# Designing a minibinder against a DUF192 domain

The target is a DUF192 domain-containing protein from Candidatus Woesearchaeota.

Target sequence: MAYMDTVMIKNASKGIVISEAARLCTSRASKIRGLMFSQPKDLVFAFKEEQPISLHMLFVFFPIDVVFLNSEMRVTGLRKGAMPFASLIRGHGKYVLELRAGTIARTKVGVGDGVEIRVSANAYPEHI

Starting binder: NAALRFLLRLGYIARPVIDEQIEWYREHGSPRIYNEPAHDLRAFKRAVDRAIVATKRAIRENA

All structures and binding effects here were computed, not measured.

## Around the target's S54 and H56

The first mutant, I13→N + Q21→D, was predicted to bind far less strongly than the starting design. In the binder's first helix, I13 had rested on the target's F85, while Q21 hydrogen-bonded to the side chain and backbone of the target's S54. The mutant had no reliable pose, so either substitution could have been responsible.

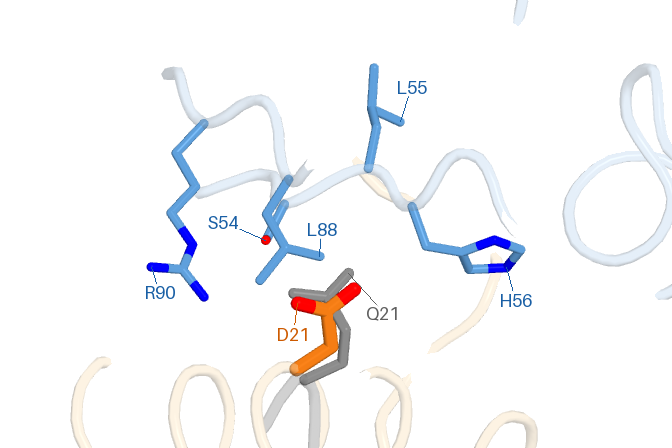
Q21→D overlaid on the earlier pose near the target's S54, H56 and L88, with the old side chain gray, the new one orange and target residues blue. Here and below, any dashes link polar atoms that lie close in one sampled model; the text goes by what most predictions agree on, which may be fewer bonds.

With Y34→W + L41→A in its second helix, the binder was expected to bind much worse. Y34 had made no lasting target contact and L41 only grazed the target's H56, so the contacts did not explain why no convincing pose emerged.

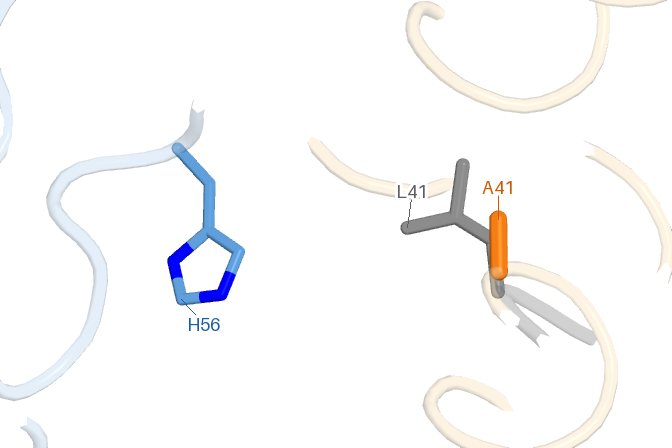
L41→A beside the target's H56.

Q21→L + I33→V performed far worse than the starting design in the prediction. Leucine cannot make Q21's hydrogen bonds to the target's S54, a plausible cost, although I33, at the fringe of the target's E49 and Q51, also changed. The pose was again uncertain.

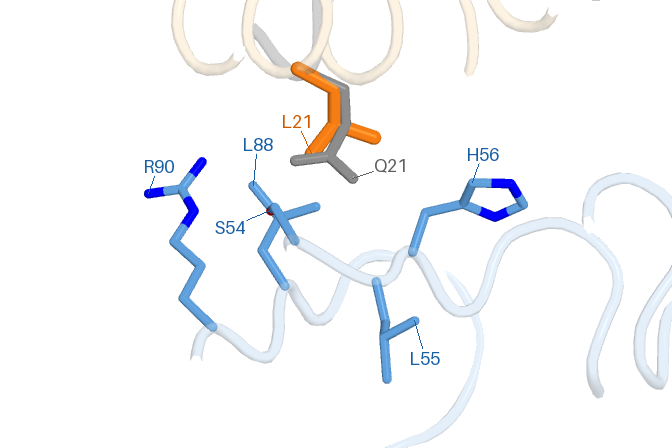
Q21→L overlaid on the earlier pose near the target's S54, H56 and L88.

Q21→E + H28→N seemed, in the model, to bind about as strongly as the starting design. E21 kept a hydrogen bond to the target's S54 and reached the backbone of H56, so a negative charge could be accommodated here. N28 retained little of the histidine's packing on the target's P52.

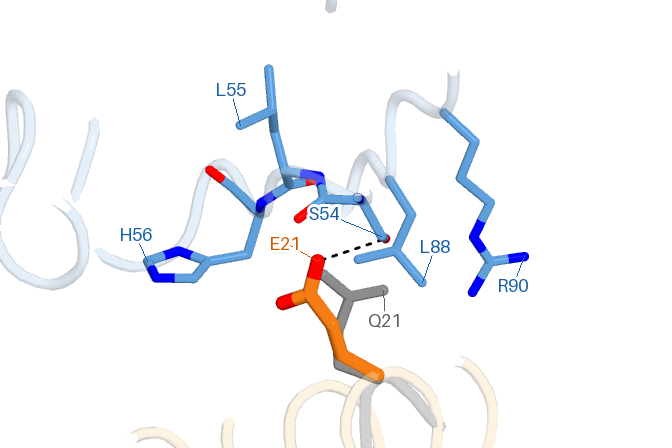
Q21→E among the target's S54, H56 and L88.

## The edge near the target's Q51

With G29→A + P37→E, predicted binding was far better, and this became the best design so far. P37 had only brushed the target's Q51, whereas E37 hydrogen-bonded to it. A29, in the binder's loop, came lightly against the target's P52. Elsewhere, the binder's R32 gained a salt bridge to the target's E49, and V17 and Q21 gained packing on the target's L88 and H56, respectively. Replacing proline and glycine may also have steadied the backbone, but neither substitution was tested alone.

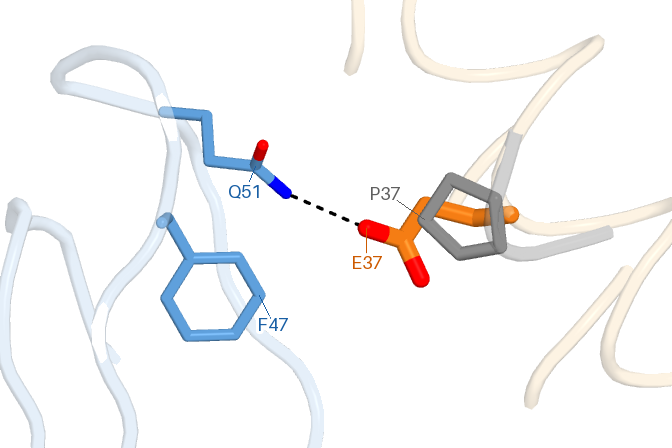
P37→E beside the target's F47 and Q51.

## Along the first helix

V17→I + E36→K was computed to perform on par with the best design so far. Isoleucine lay against the target's L58 and L88 just as valine had, suggesting room for a slightly larger hydrophobic group. At binder position 36, packing on the target's R28 replaced a backbone hydrogen bond to it.

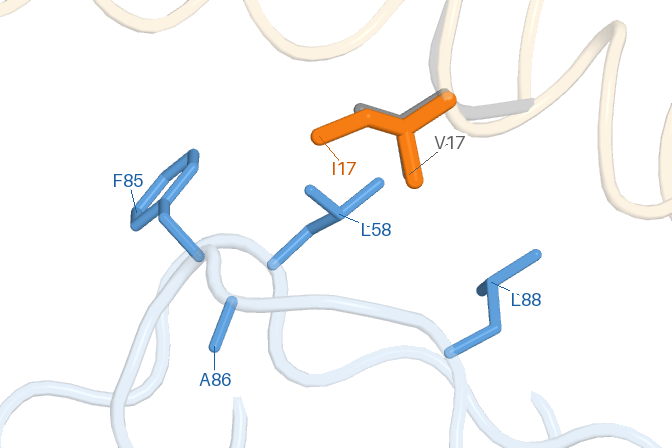
V17→I near the target's L58 and L88.

L10→M + I13→H also appeared to leave predicted binding about the same. Flexible M10 kept leucine's contacts with the target's F61 and F85 and added F59. H13 still met F85, so this aromatic patch apparently accepted a polar ring in place of isoleucine.

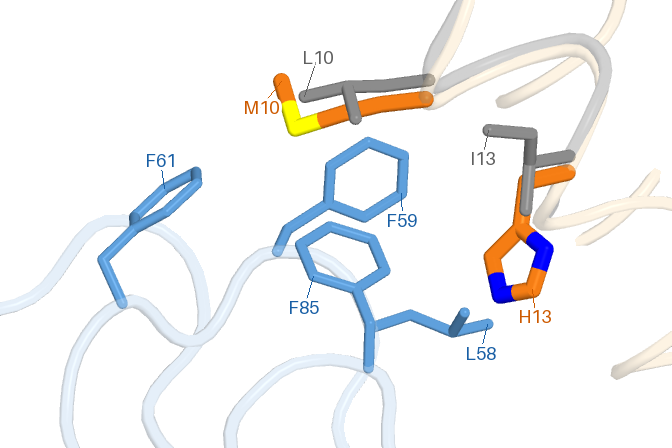
L10→M + I13→H against the target's F59, F61 and F85.

With Y25→H + L41→M, the expected binding was little changed. Y25 had covered the target's I53 and S54 and hydrogen-bonded to the S54 backbone, whereas the shorter histidine hardly reached S54. The binder's E37 also lost its bond to the target's Q51. New packing may have compensated, including M41 on the target's I32 and V48 on the target's F59.

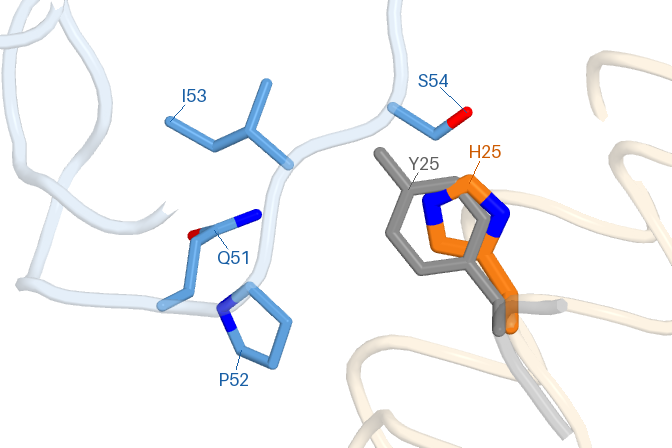
Y25→H beside the target's I53 and S54.

G11→Q + Q21→N performed better in the prediction and became the best design so far. Glycine had offered no steady contact, but Q11 leaned on the target's F59. N21 gave up glutamine's packing on the target's H56 and L88, yet bonded to both the side chain and backbone of S54, where Q21 had by then held only the backbone. Either change could have helped. Asparagine is about as long as aspartate, so shortness alone seemed unlikely to explain the earlier Q21→D result; unlike aspartate, its side chain can donate hydrogen bonds.

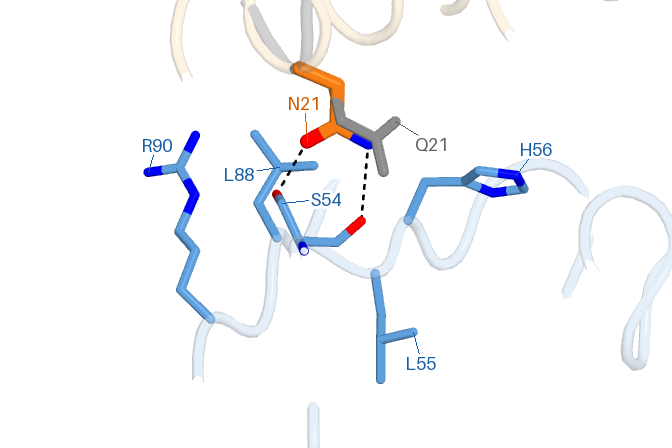
Q21→N near the target's S54, H56 and L88.

## The hydrophobic center and its polar rim

V17→A + F44→N was predicted to bind far less strongly than the best design so far. V17 had contacted the target's L58 and L88, while F44, on the second helix, spanned the target's I32, M36, H56, L58 and F59. No dependable pose remained, probably because small or polar replacements could not cover this largely oily surface.

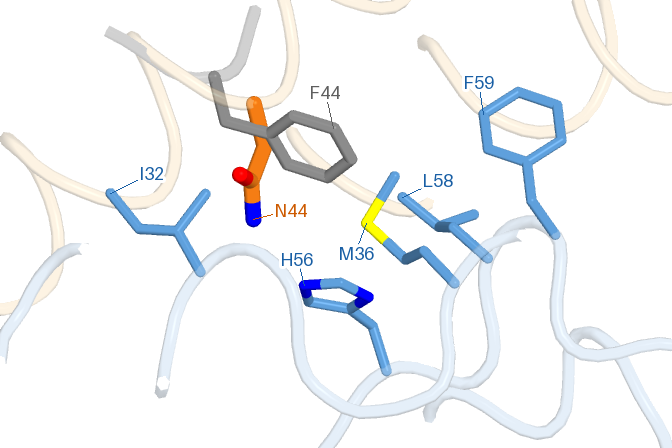
F44→N facing the target's I32, M36, H56, L58 and F59.

With E37→Q + D40→G, modelled binding stayed about the same. Q37 preserved the hydrogen bond to the target's Q51, which evidently needed no charge. G40 lost aspartate's salt bridge to the target's R28 and most of its packing on R28 and I32. Salt bridges near solvent often contribute little, because water competes for both charges.

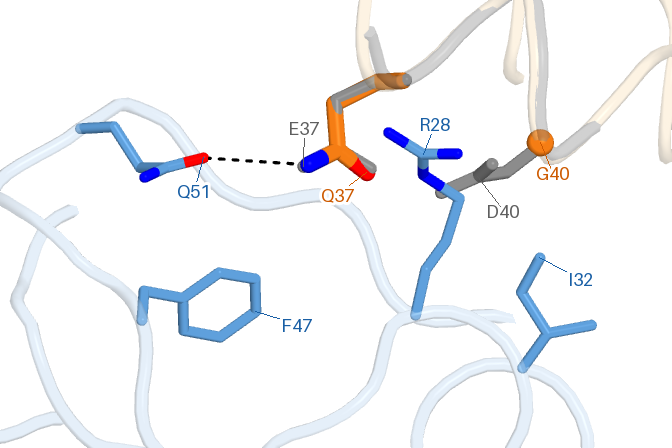
D40→G + E37→Q near the target's R28, I32 and Q51.

Q11→E + E37→I performed worse in the prediction. E11 no longer held contact with the target's F59, and isoleucine could not hydrogen-bond to the target's Q51. The first helix's contacts also shifted: L10 left the target's F61 and F85 for F59, and N21 lost its bond to the target's S54 backbone. The cost could not be assigned to one substitution.

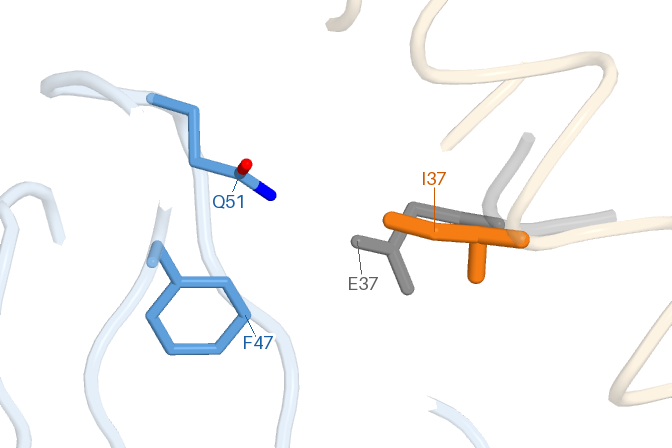
E37→I beside the target's F47 and Q51.

V17→T + I33→M seemed to bind far less strongly in the model. The contacts did not explain this, since T17 still met the target's L58 and L88, and M33 kept the target's Q51 while adding E49. One possibility is that threonine, though shaped like valine, placed a hydroxyl between leucines that could not replace its hydrogen bonds to water.

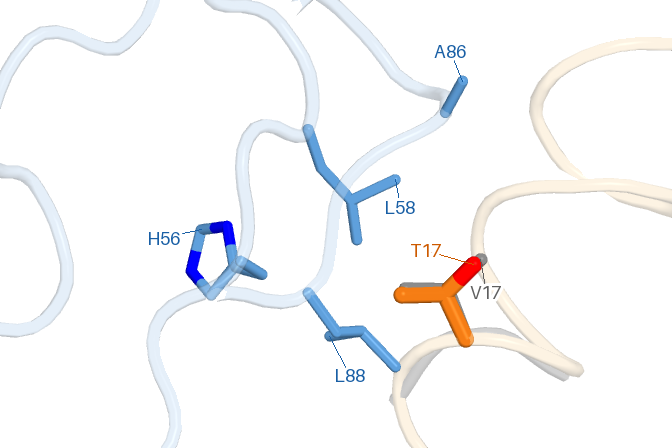
V17→T near the target's L58 and L88.

With I18→A + F44→L, the binder was expected to bind worse. A18 fell short of the target's L58, and L44 kept the target's M36 and H56 but lost I32, L58 and F59. Both replacements were hydrophobic, which suggested that size mattered as well as character.

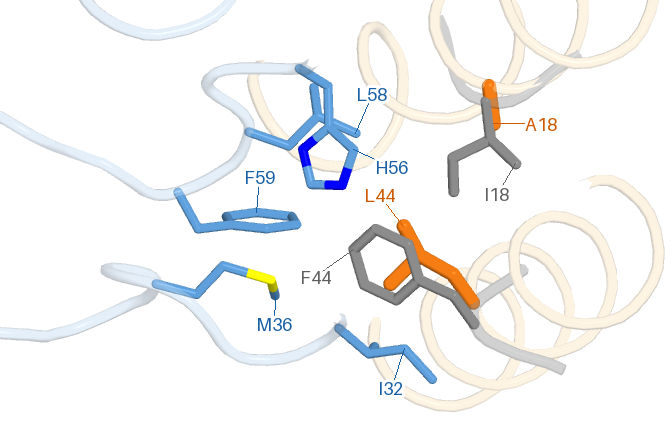
F44→L + I18→A around the target's I32, M36, H56, L58 and F59.

Y25→V + F44→Y was computed to perform far worse. V25 lost tyrosine's contacts with the target's I53 and S54, and N21 lost its bond to the S54 backbone. Y44 kept most of phenylalanine's partners, but not the target's F59. Because the Y25→H mutant had tolerated losing similar contacts, suspicion fell partly on Y44's added hydroxyl, though valine's poor fit in helices could also have mattered.

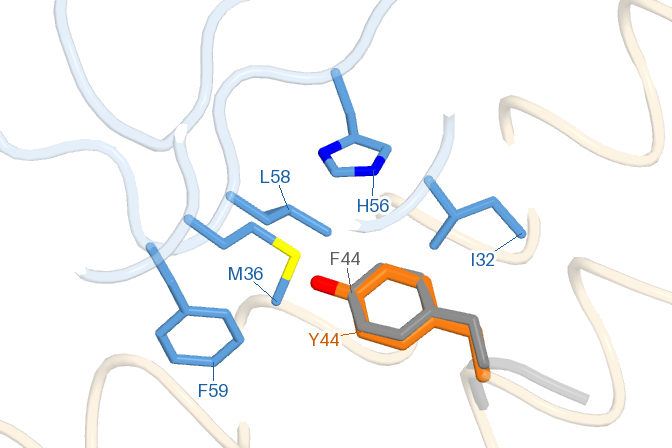
F44→Y facing the target's I32, M36, H56, L58 and F59.

## The outer contacts

Q11→L + H28→N was predicted to bind about as strongly as the best design so far. Leucine met the target's F59 as glutamine had, suggesting that this contact did not require an amide. Binder position 28 only skimmed the target's P52 with either side chain.

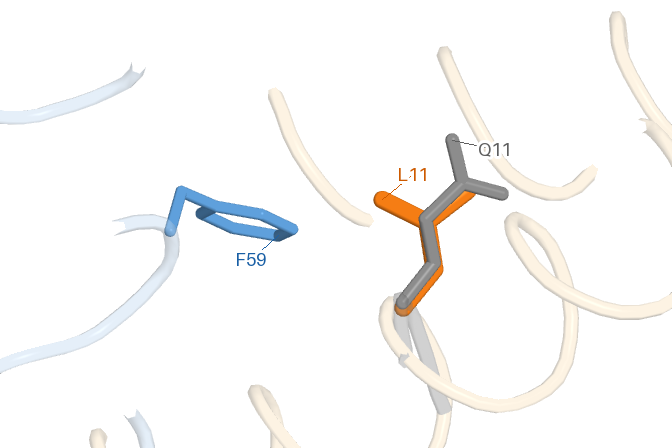
Q11→L beside the target's F59.

With E20→M + I33→V, expected binding was worse. M20 still packed against the target's L88 but could not form glutamate's salt bridge with R90, and N21 again lost its bond to the target's S54 backbone. V33 kept contact with the target's Q51. The lost polar interactions were the likelier cause, although every mutant that altered I33 had fared poorly.

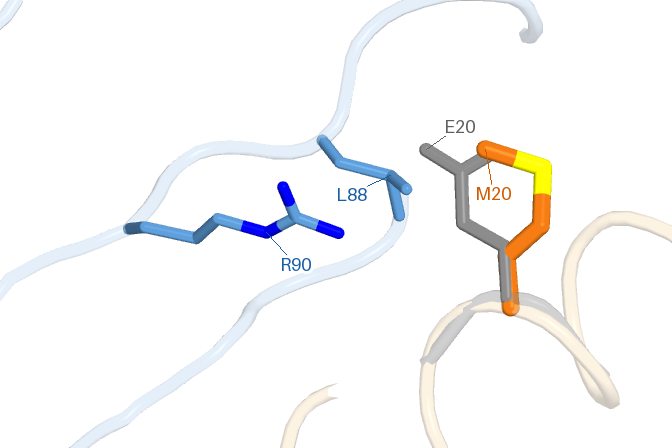
E20→M near the target's L88 and R90.

R32→Y + E36→M performed on par with the best design so far in the prediction. Y32 gave up arginine's salt bridge to the target's E49, while M36 packed on the target's R28, which glutamate had only grazed. Either the bridge was worth little or the packing offset its loss.

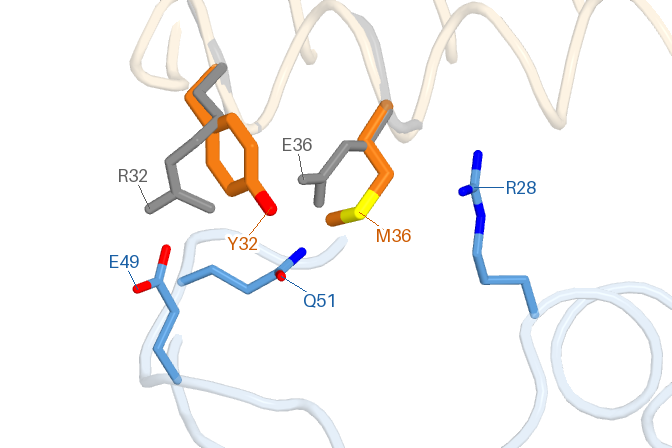
E36→M + R32→Y near the target's R28, E49 and Q51.

## What the target wants

The best design overall carried G11→Q + Q21→N + G29→A + P37→E. It had a confidently modelled interface and was predicted to bind far better than the starting design.

Final binder: NAALRFLLRLQYIARPVIDENIEWYREHASPRIYNEEAHDLRAFKRAVDRAIVATKRAIRENA

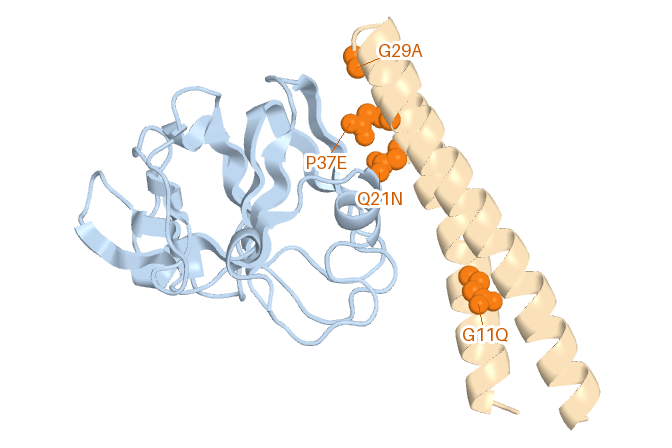
The final complex, with the target pale blue, the binder pale orange and side chains that differ from the start as orange spheres.

Since substitutions came in pairs, these preferences are inferences. The predictions favor a well-filled hydrophobic center: phenylalanine at binder position 44, valine or isoleucine at 17, and A14 and I18 against the target's L58. Binder positions 10, 11 and 13 cover the target's F59, F61 and F85 and accept more variety. W24, never varied, lies over the target's P52 to S54.

Around that center, the predictions favor a hydrogen-bonding side chain at binder position 21 for the target's S54, with asparagine in the best design. They also favor glutamate or glutamine at 37 for the target's Q51, and glutamate at 20 for the target's R90. The salt bridges from the binder's R32 and D40 looked more expendable.

The predictions argue against smaller or more polar side chains at binder positions 17 and 44, trimming I18, and aspartate or leucine at 21. They also call for caution at the binder's Y25, I33, Y34 and L41, where contacts alone were an incomplete guide.